Engineer: How does a small binder grip a helical surface where leucines and methionines lie among charged and polar side chains? That is the problem posed by this PE domain-containing protein from Mycobacteriaceae.

The target sequence is: MVDNEILRMRPTEVAEASAQLDALAGRVEQLLHTEAPNLSVQTGARDEVSQRVANTLNGVHDAFGASLERGATEMRETAATLRSQADDVTKLDEGFAV

The starting minibinder is: SPEREARRIAARVAREEGNPALAEHYVLYFRFFRNALREASEQLAGFPALRRVVIRLIAAIFREHGLPEELIRLGLRDV

Predicted complex (target, then binder):
Amino acid sequence: MVDNEILRMRPTEVAEASAQLDALAGRVEQLLHTEAPNLSVQTGARDEVSQRVANTLNGVHDAFGASLERGATEMRETAATLRSQADDVTKLDEGFAV
Amino acid sequence: SPEREARRIAARVAREEGNPALAEHYVLYFRFFRNALREASEQLAGFPALRRVVIRLIAAIFREHGLPEELIRLGLRDV
């Protein structure tokens, strides 16, 4: 599906899509850092049950954060691929025009 | 409102799972999900096919980490 859109795009449009995807990866990571305090479980209680619940939920938050950072890495790798494709097409067009 | 609907869904789902304390966490994760979808929709508005792929990636991450499917569907309804 993305490949079909790419096949119709001019090199400058592919490069812009790459830049937008890179920017999104950064915004997603920034959103994670902004939301991290809101995802942490606070407990004023010091009893074992309350502490165990907080530890469990904070572990879930950490695993989720790691997965989201891997997703941002995938976005950046896709952006790098799009940029390489745009560069290759541009070189072909320049050779054609010469 | 989508937030009120999410609170109702979160409370019901958490209760059905036998852990009503999770309702609040489902609401927090739903807000995060909506924010991430909004960022992707705005950033990739000019590239609809890429936008759809990225939105599906975001939904897959939240689903993998336990956001209930009804909340996934609610968040995707407006994108």

Analyst: All the structures and binding changes here are computed predictions, with no measurement behind them.

Engineer: What does A40L do, in the binder's second helix?

Analyst: Predicted binding is weaker than at the start. Ala40 rests against target Leu24, while the leucine variant cannot be placed reliably. Leucine may fit poorly there, but the contacts leave the cause open.

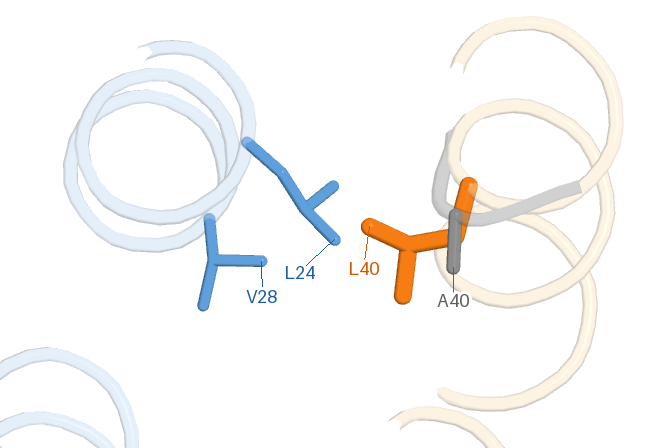
A40L is overlaid on the earlier pose, with the old side chain gray, the new one orange and target Leu24 and Val28 blue. Each close-up shows one of several predicted models, with close polar atoms joined by dashes; a bond that most other predictions lack is treated as absent in the text.

Engineer: And H65Q, in the third helix?

Analyst: It scores below the start. His65 lies against target Ala63, Phe64 and Ser67, hydrogen bonding to the serine. The variant's pose is uncertain, but flexible glutamine may be a poor substitute for a ring that both packs and bonds.

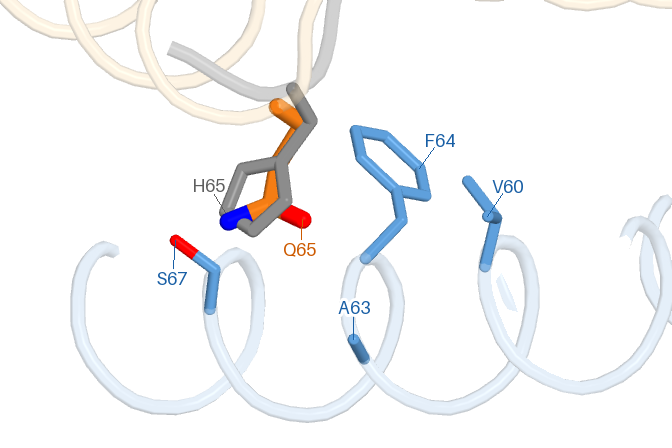
H65Q is shown with target Val60, Ala63, Phe64 and Ser67.

Engineer: What about Y29F with E39R, both in the second helix?

Analyst: Predicted affinity decreases. Tyr29 touches target Leu39 and hydrogen bonds to target His61, while binder Glu39 forms a salt bridge with target Arg27. The swaps remove a hydroxyl and reverse a charge. No dependable pose emerges, and either could be responsible.

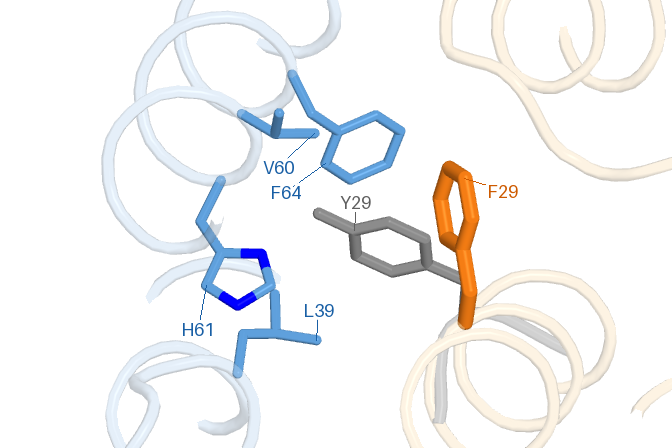
Y29F is overlaid on the earlier pose beside target Leu39, His61 and Phe64.

Engineer: How does F47Y fare alongside L57I?

Analyst: The pair is predicted to be damaging. Phe47, in a binder loop, contacts target Met9, Glu16 and Ala17, and binder Leu57 meets target Met75 from the third helix. The added hydroxyl or the shifted branch might disturb that packing, but the new geometry is unresolved.

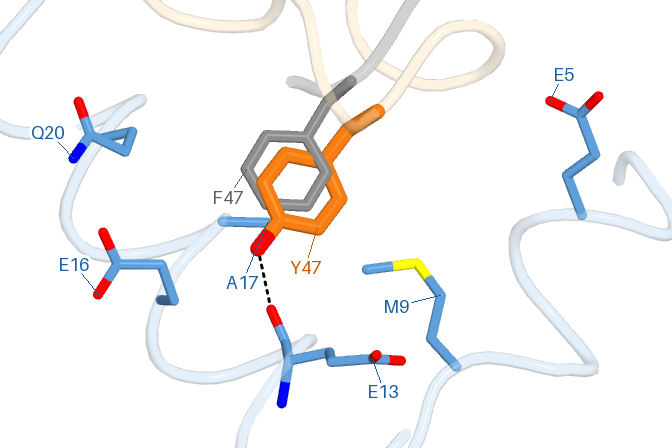
F47Y appears with target Met9, Glu16, Ala17 and their neighbours.

Engineer: What happens with F32A, in the second helix?

Analyst: The modelled interface deteriorates. Phe32 nestles among target Leu31, Leu32, Glu35, Leu39, Phe64 and Leu68. Alanine probably leaves this largely nonpolar pocket unfilled, though its placement is uncertain. The start remains the best design so far.

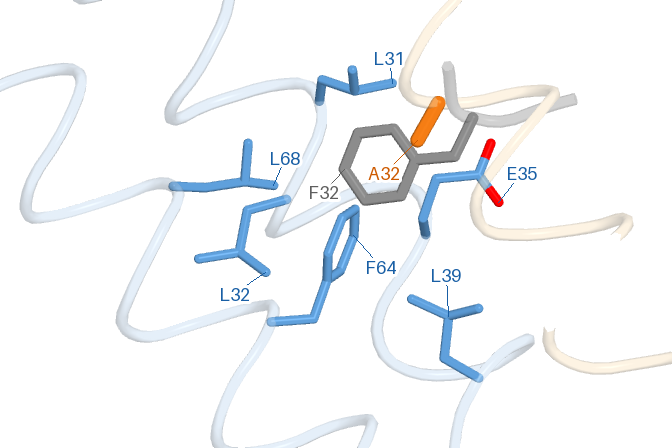
F32A is shown among target Leu31, Leu32, Glu35, Leu39, Phe64 and Leu68.

Engineer: And N35L, one turn along?

Analyst: Predicted affinity increases, and the swap is carried forward. Asn35 touches target Leu31; leucine keeps that contact and adds target Glu35. A nonpolar side chain plausibly suits both the target's leucine and the carbon stem of its glutamate.

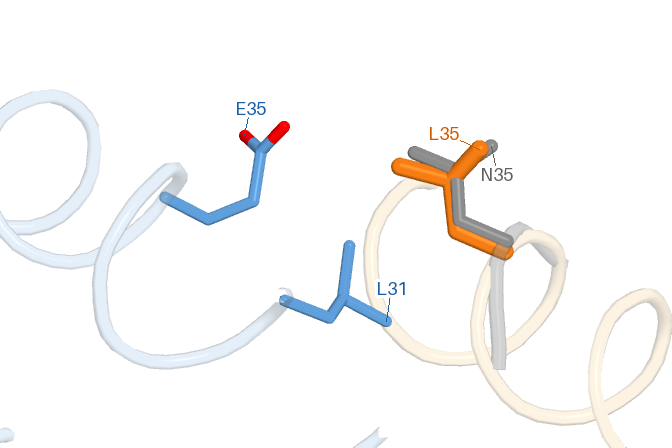
N35L appears beside target Leu31 and Glu35.

Engineer: On that background, what does F47A do?

Analyst: Predicted binding is far weaker. Alanine lacks the ring that covers target Met9, Glu16 and Ala17. Without a trustworthy pose, lost packing at this loop is the likely explanation rather than a visible one.

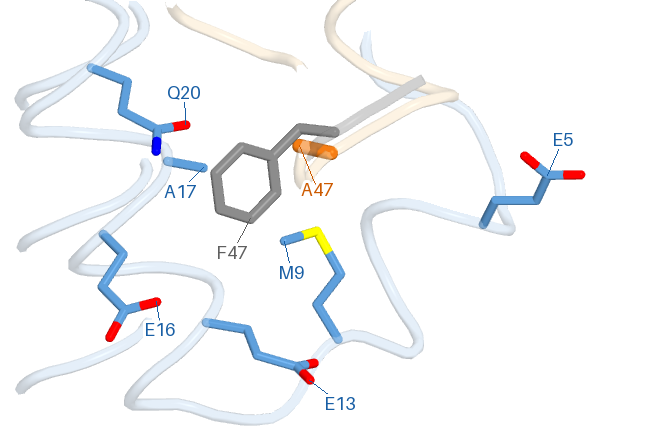
F47A is shown near target Met9, Glu16 and Ala17.

Engineer: How about F32M?

Analyst: It is predicted to be tolerated, with essentially no change, so Phe32 stays. Methionine retains target Glu35, Leu39 and Phe64 but gives up the ring's other contacts. Elsewhere, binder Leu35 loses target Glu35, binder His25 gains a hydrogen bond to target His61, and binder Leu28 reaches target Asn38 and Leu39. Those gains may offset the losses.

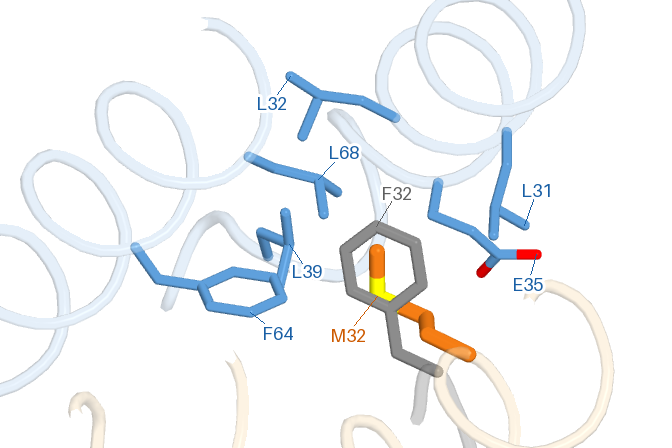
F32M appears among target Leu31, Leu32, Glu35, Leu39, Phe64 and Leu68.

Engineer: What comes of A40I together with V53Q?

Analyst: The modelled interface improves greatly, and both swaps are kept. Ile40 contacts target Leu24, as alanine does. In the third helix, Val53 has no steady partner, whereas the longer Gln53 reaches target Met1 and Val2 and hydrogen bonds to the Met1 backbone. Binder Val54 and Ile58 also gain contact with target Met75. Added reach and closer packing may both help, but neither swap can be credited alone.

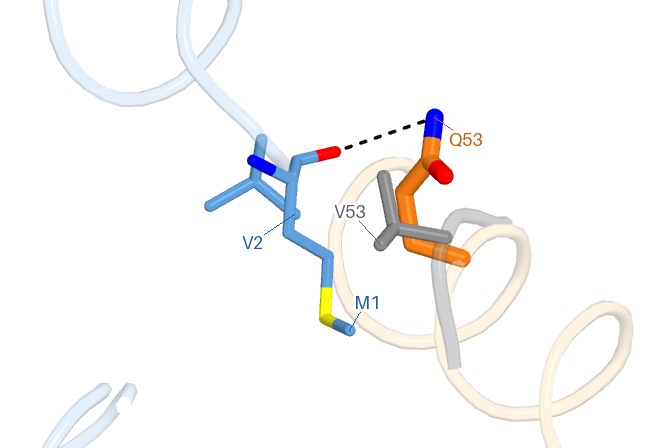
V53Q is shown with target Met1 and Val2.

Engineer: What about E39K?

Analyst: It scores far below the best design so far. Glu39 pairs with target Arg27, and lysine would bring two positive charges together. Repulsion is a reasonable inference, although the variant has no reliable pose.

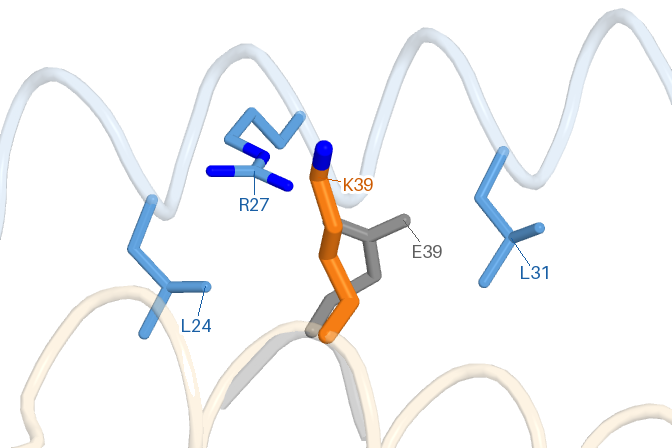
E39K is overlaid on the earlier pose near target Leu24, Arg27 and Leu31.

Engineer: And L44Q, late in the second helix?

Analyst: Predicted affinity decreases sharply. Leu44 presses against target Gln20 and Leu24, while glutamine only grazes them and target Leu21. Binder Gln43 also loses hydrogen bonds to target Gln20 and Arg27, and binder Leu50 loses target Leu21. A polar amide seems ill suited to this leucine patch.

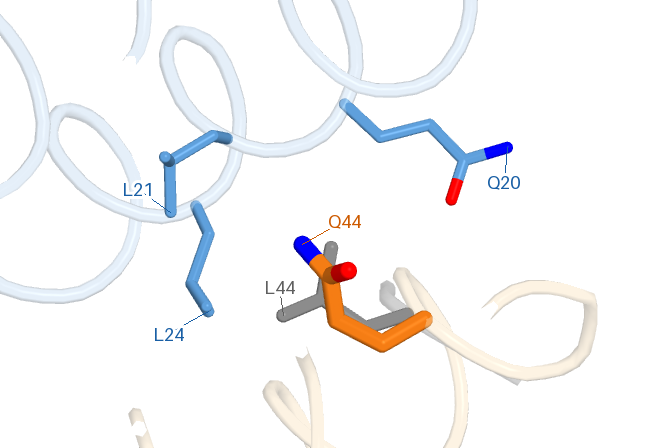
L44Q appears beside target Gln20, Leu21 and Leu24.

Engineer: How does E39Q compare?

Analyst: Predicted binding is about unchanged, and Glu39 is retained. Glutamine gives up the salt bridge and merely brushes target Leu24 and Arg27. Taken with the lysine variant, this suggests that avoiding positive charge matters more here than keeping the ion pair.

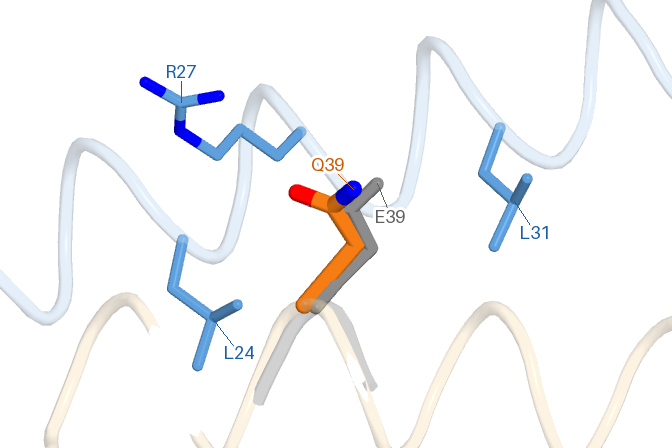
E39Q is shown with target Leu24, Arg27 and Leu31.

Engineer: What does A36L do, midway along that helix?

Analyst: It is predicted to be advantageous and joins the best design so far. Ala36 scarcely reaches target Leu31, whereas leucine settles against target Leu31 and Leu68, probably filling spare nonpolar space. Binder Leu28 gains target Leu39 and binder Glu39 gains target Leu31, though binder Gln43 loses its hydrogen bond to target Arg27.

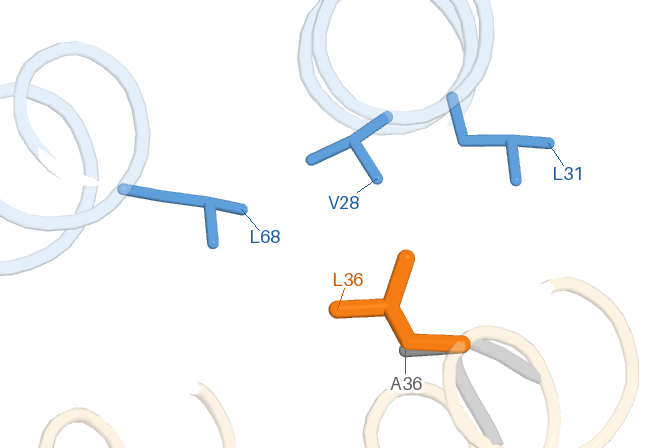
A36L appears with target Val28, Leu31 and Leu68.

Engineer: And R52D, in the third helix?

Analyst: The variant scores about level and is not carried forward. Neither side chain has a lasting contact with the target, which may be why reversing the charge matters so little.

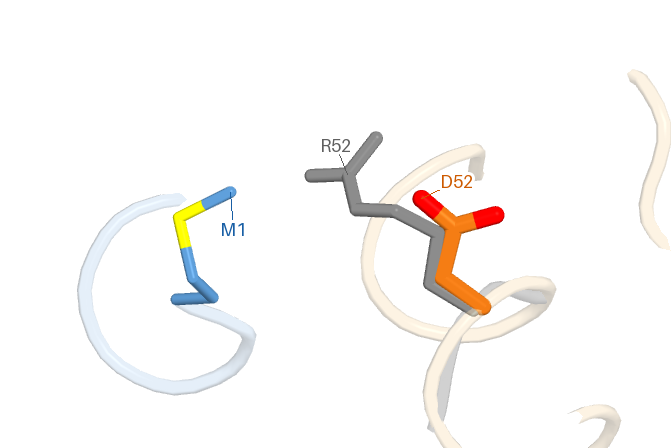
R52D is shown with target Met1.

Engineer: What is the effect of Y29N?

Analyst: The modelled interface deteriorates. Tyr29 now lies against target Leu39 and Phe64 and hydrogen bonds to target His61. Asparagine loses the bond and hardly reaches the other two, and binder Leu28 loses target Leu39. The amide is probably too short to do tyrosine's work.

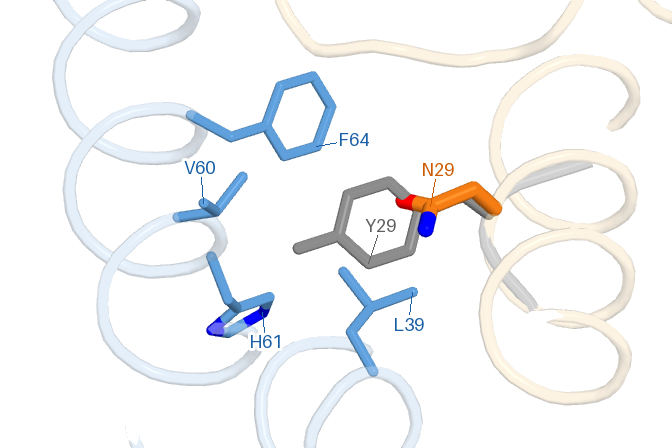
Y29N appears beside target Leu39, Val60, His61 and Phe64.

Engineer: How do E24D and F32V fare together?

Analyst: Predicted binding is weaker. Glu24, early in the second helix, touches target Val41, but aspartate finds no steady partner. Val32 keeps only target Glu35 from the phenylalanine's pocket. Binder Leu28, Leu35 and Glu39 also lose packing contacts. Both swaps shorten a side chain, and their effects cannot be separated.

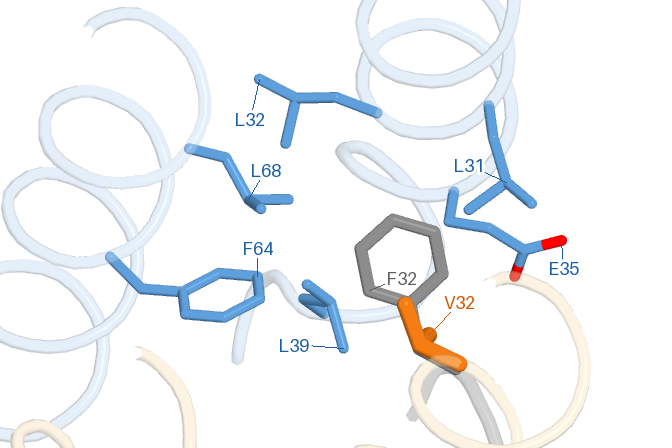
F32V is shown among target Leu31, Leu32, Glu35, Leu39, Phe64 and Leu68.

Engineer: What about Y29M with H65M?

Analyst: The pair is predicted to be severely damaging. Met29 keeps target Phe64 but loses target Leu39 and the bond to His61. Met65 preserves histidine's packing without its bond to target Ser67. Binder Leu35, Gln43 and Leu44 lose contacts too, while binder Ala49 gains target Ile6. The missing hydrogen bonds may contribute, but neither swap is isolated.

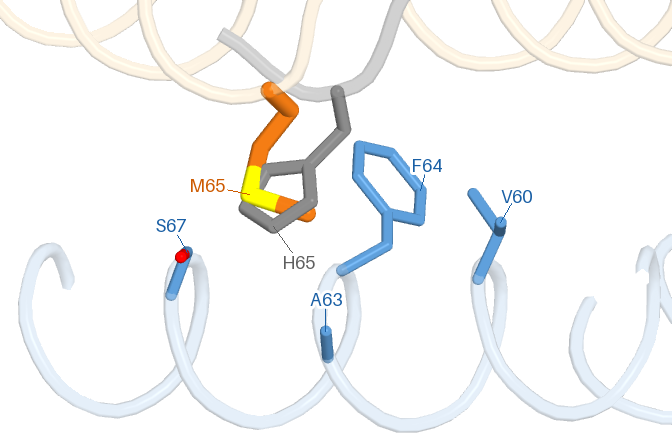
H65M appears with target Val60, Ala63, Phe64 and Ser67.

Engineer: Which design ranks highest overall?

Analyst: The one carrying N35L, A36L, A40I and V53Q, which scores far above the start and has a confidently modelled interface.

Its sequence is: SPEREARRIAARVAREEGNPALAEHYVLYFRFFRLLLREISEQLAGFPALRRQVIRLIAAIFREHGLPEELIRLGLRDV

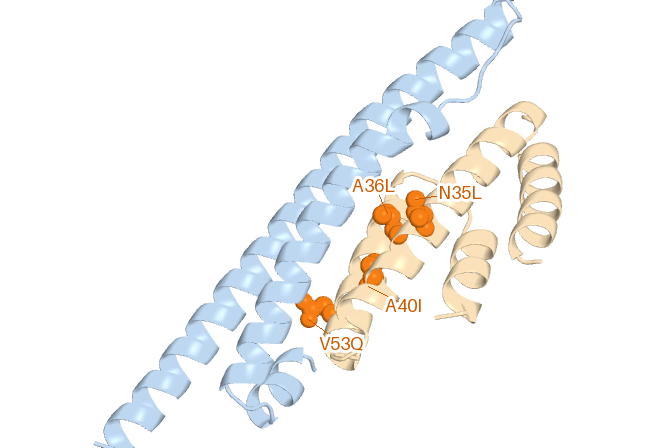
The whole complex shows the target pale blue and the binder pale orange, with N35L, A36L, A40I and V53Q as orange spheres.

Engineer: So what does this target want from a binder?

Analyst: The predictions favor a nonpolar face along the second helix, with binder Phe32, Leu35, Leu36 and Leu44 covering the target's leucines, followed by Phe47 in the loop. Methionine can stand in at position 32. Ile40 and Gln53 are favored as a pair, one at target Leu24 and the other at the target's amino terminus. Binder Tyr29 and His65 supply rings that pack while hydrogen bonding to target His61 and Ser67, respectively. Binder position 39 can be glutamate or glutamine.

The predictions argue against positive charge facing target Arg27, alanine at binder positions 32 or 47, leucine at 40, asparagine at 29, and glutamine at 44 or 65.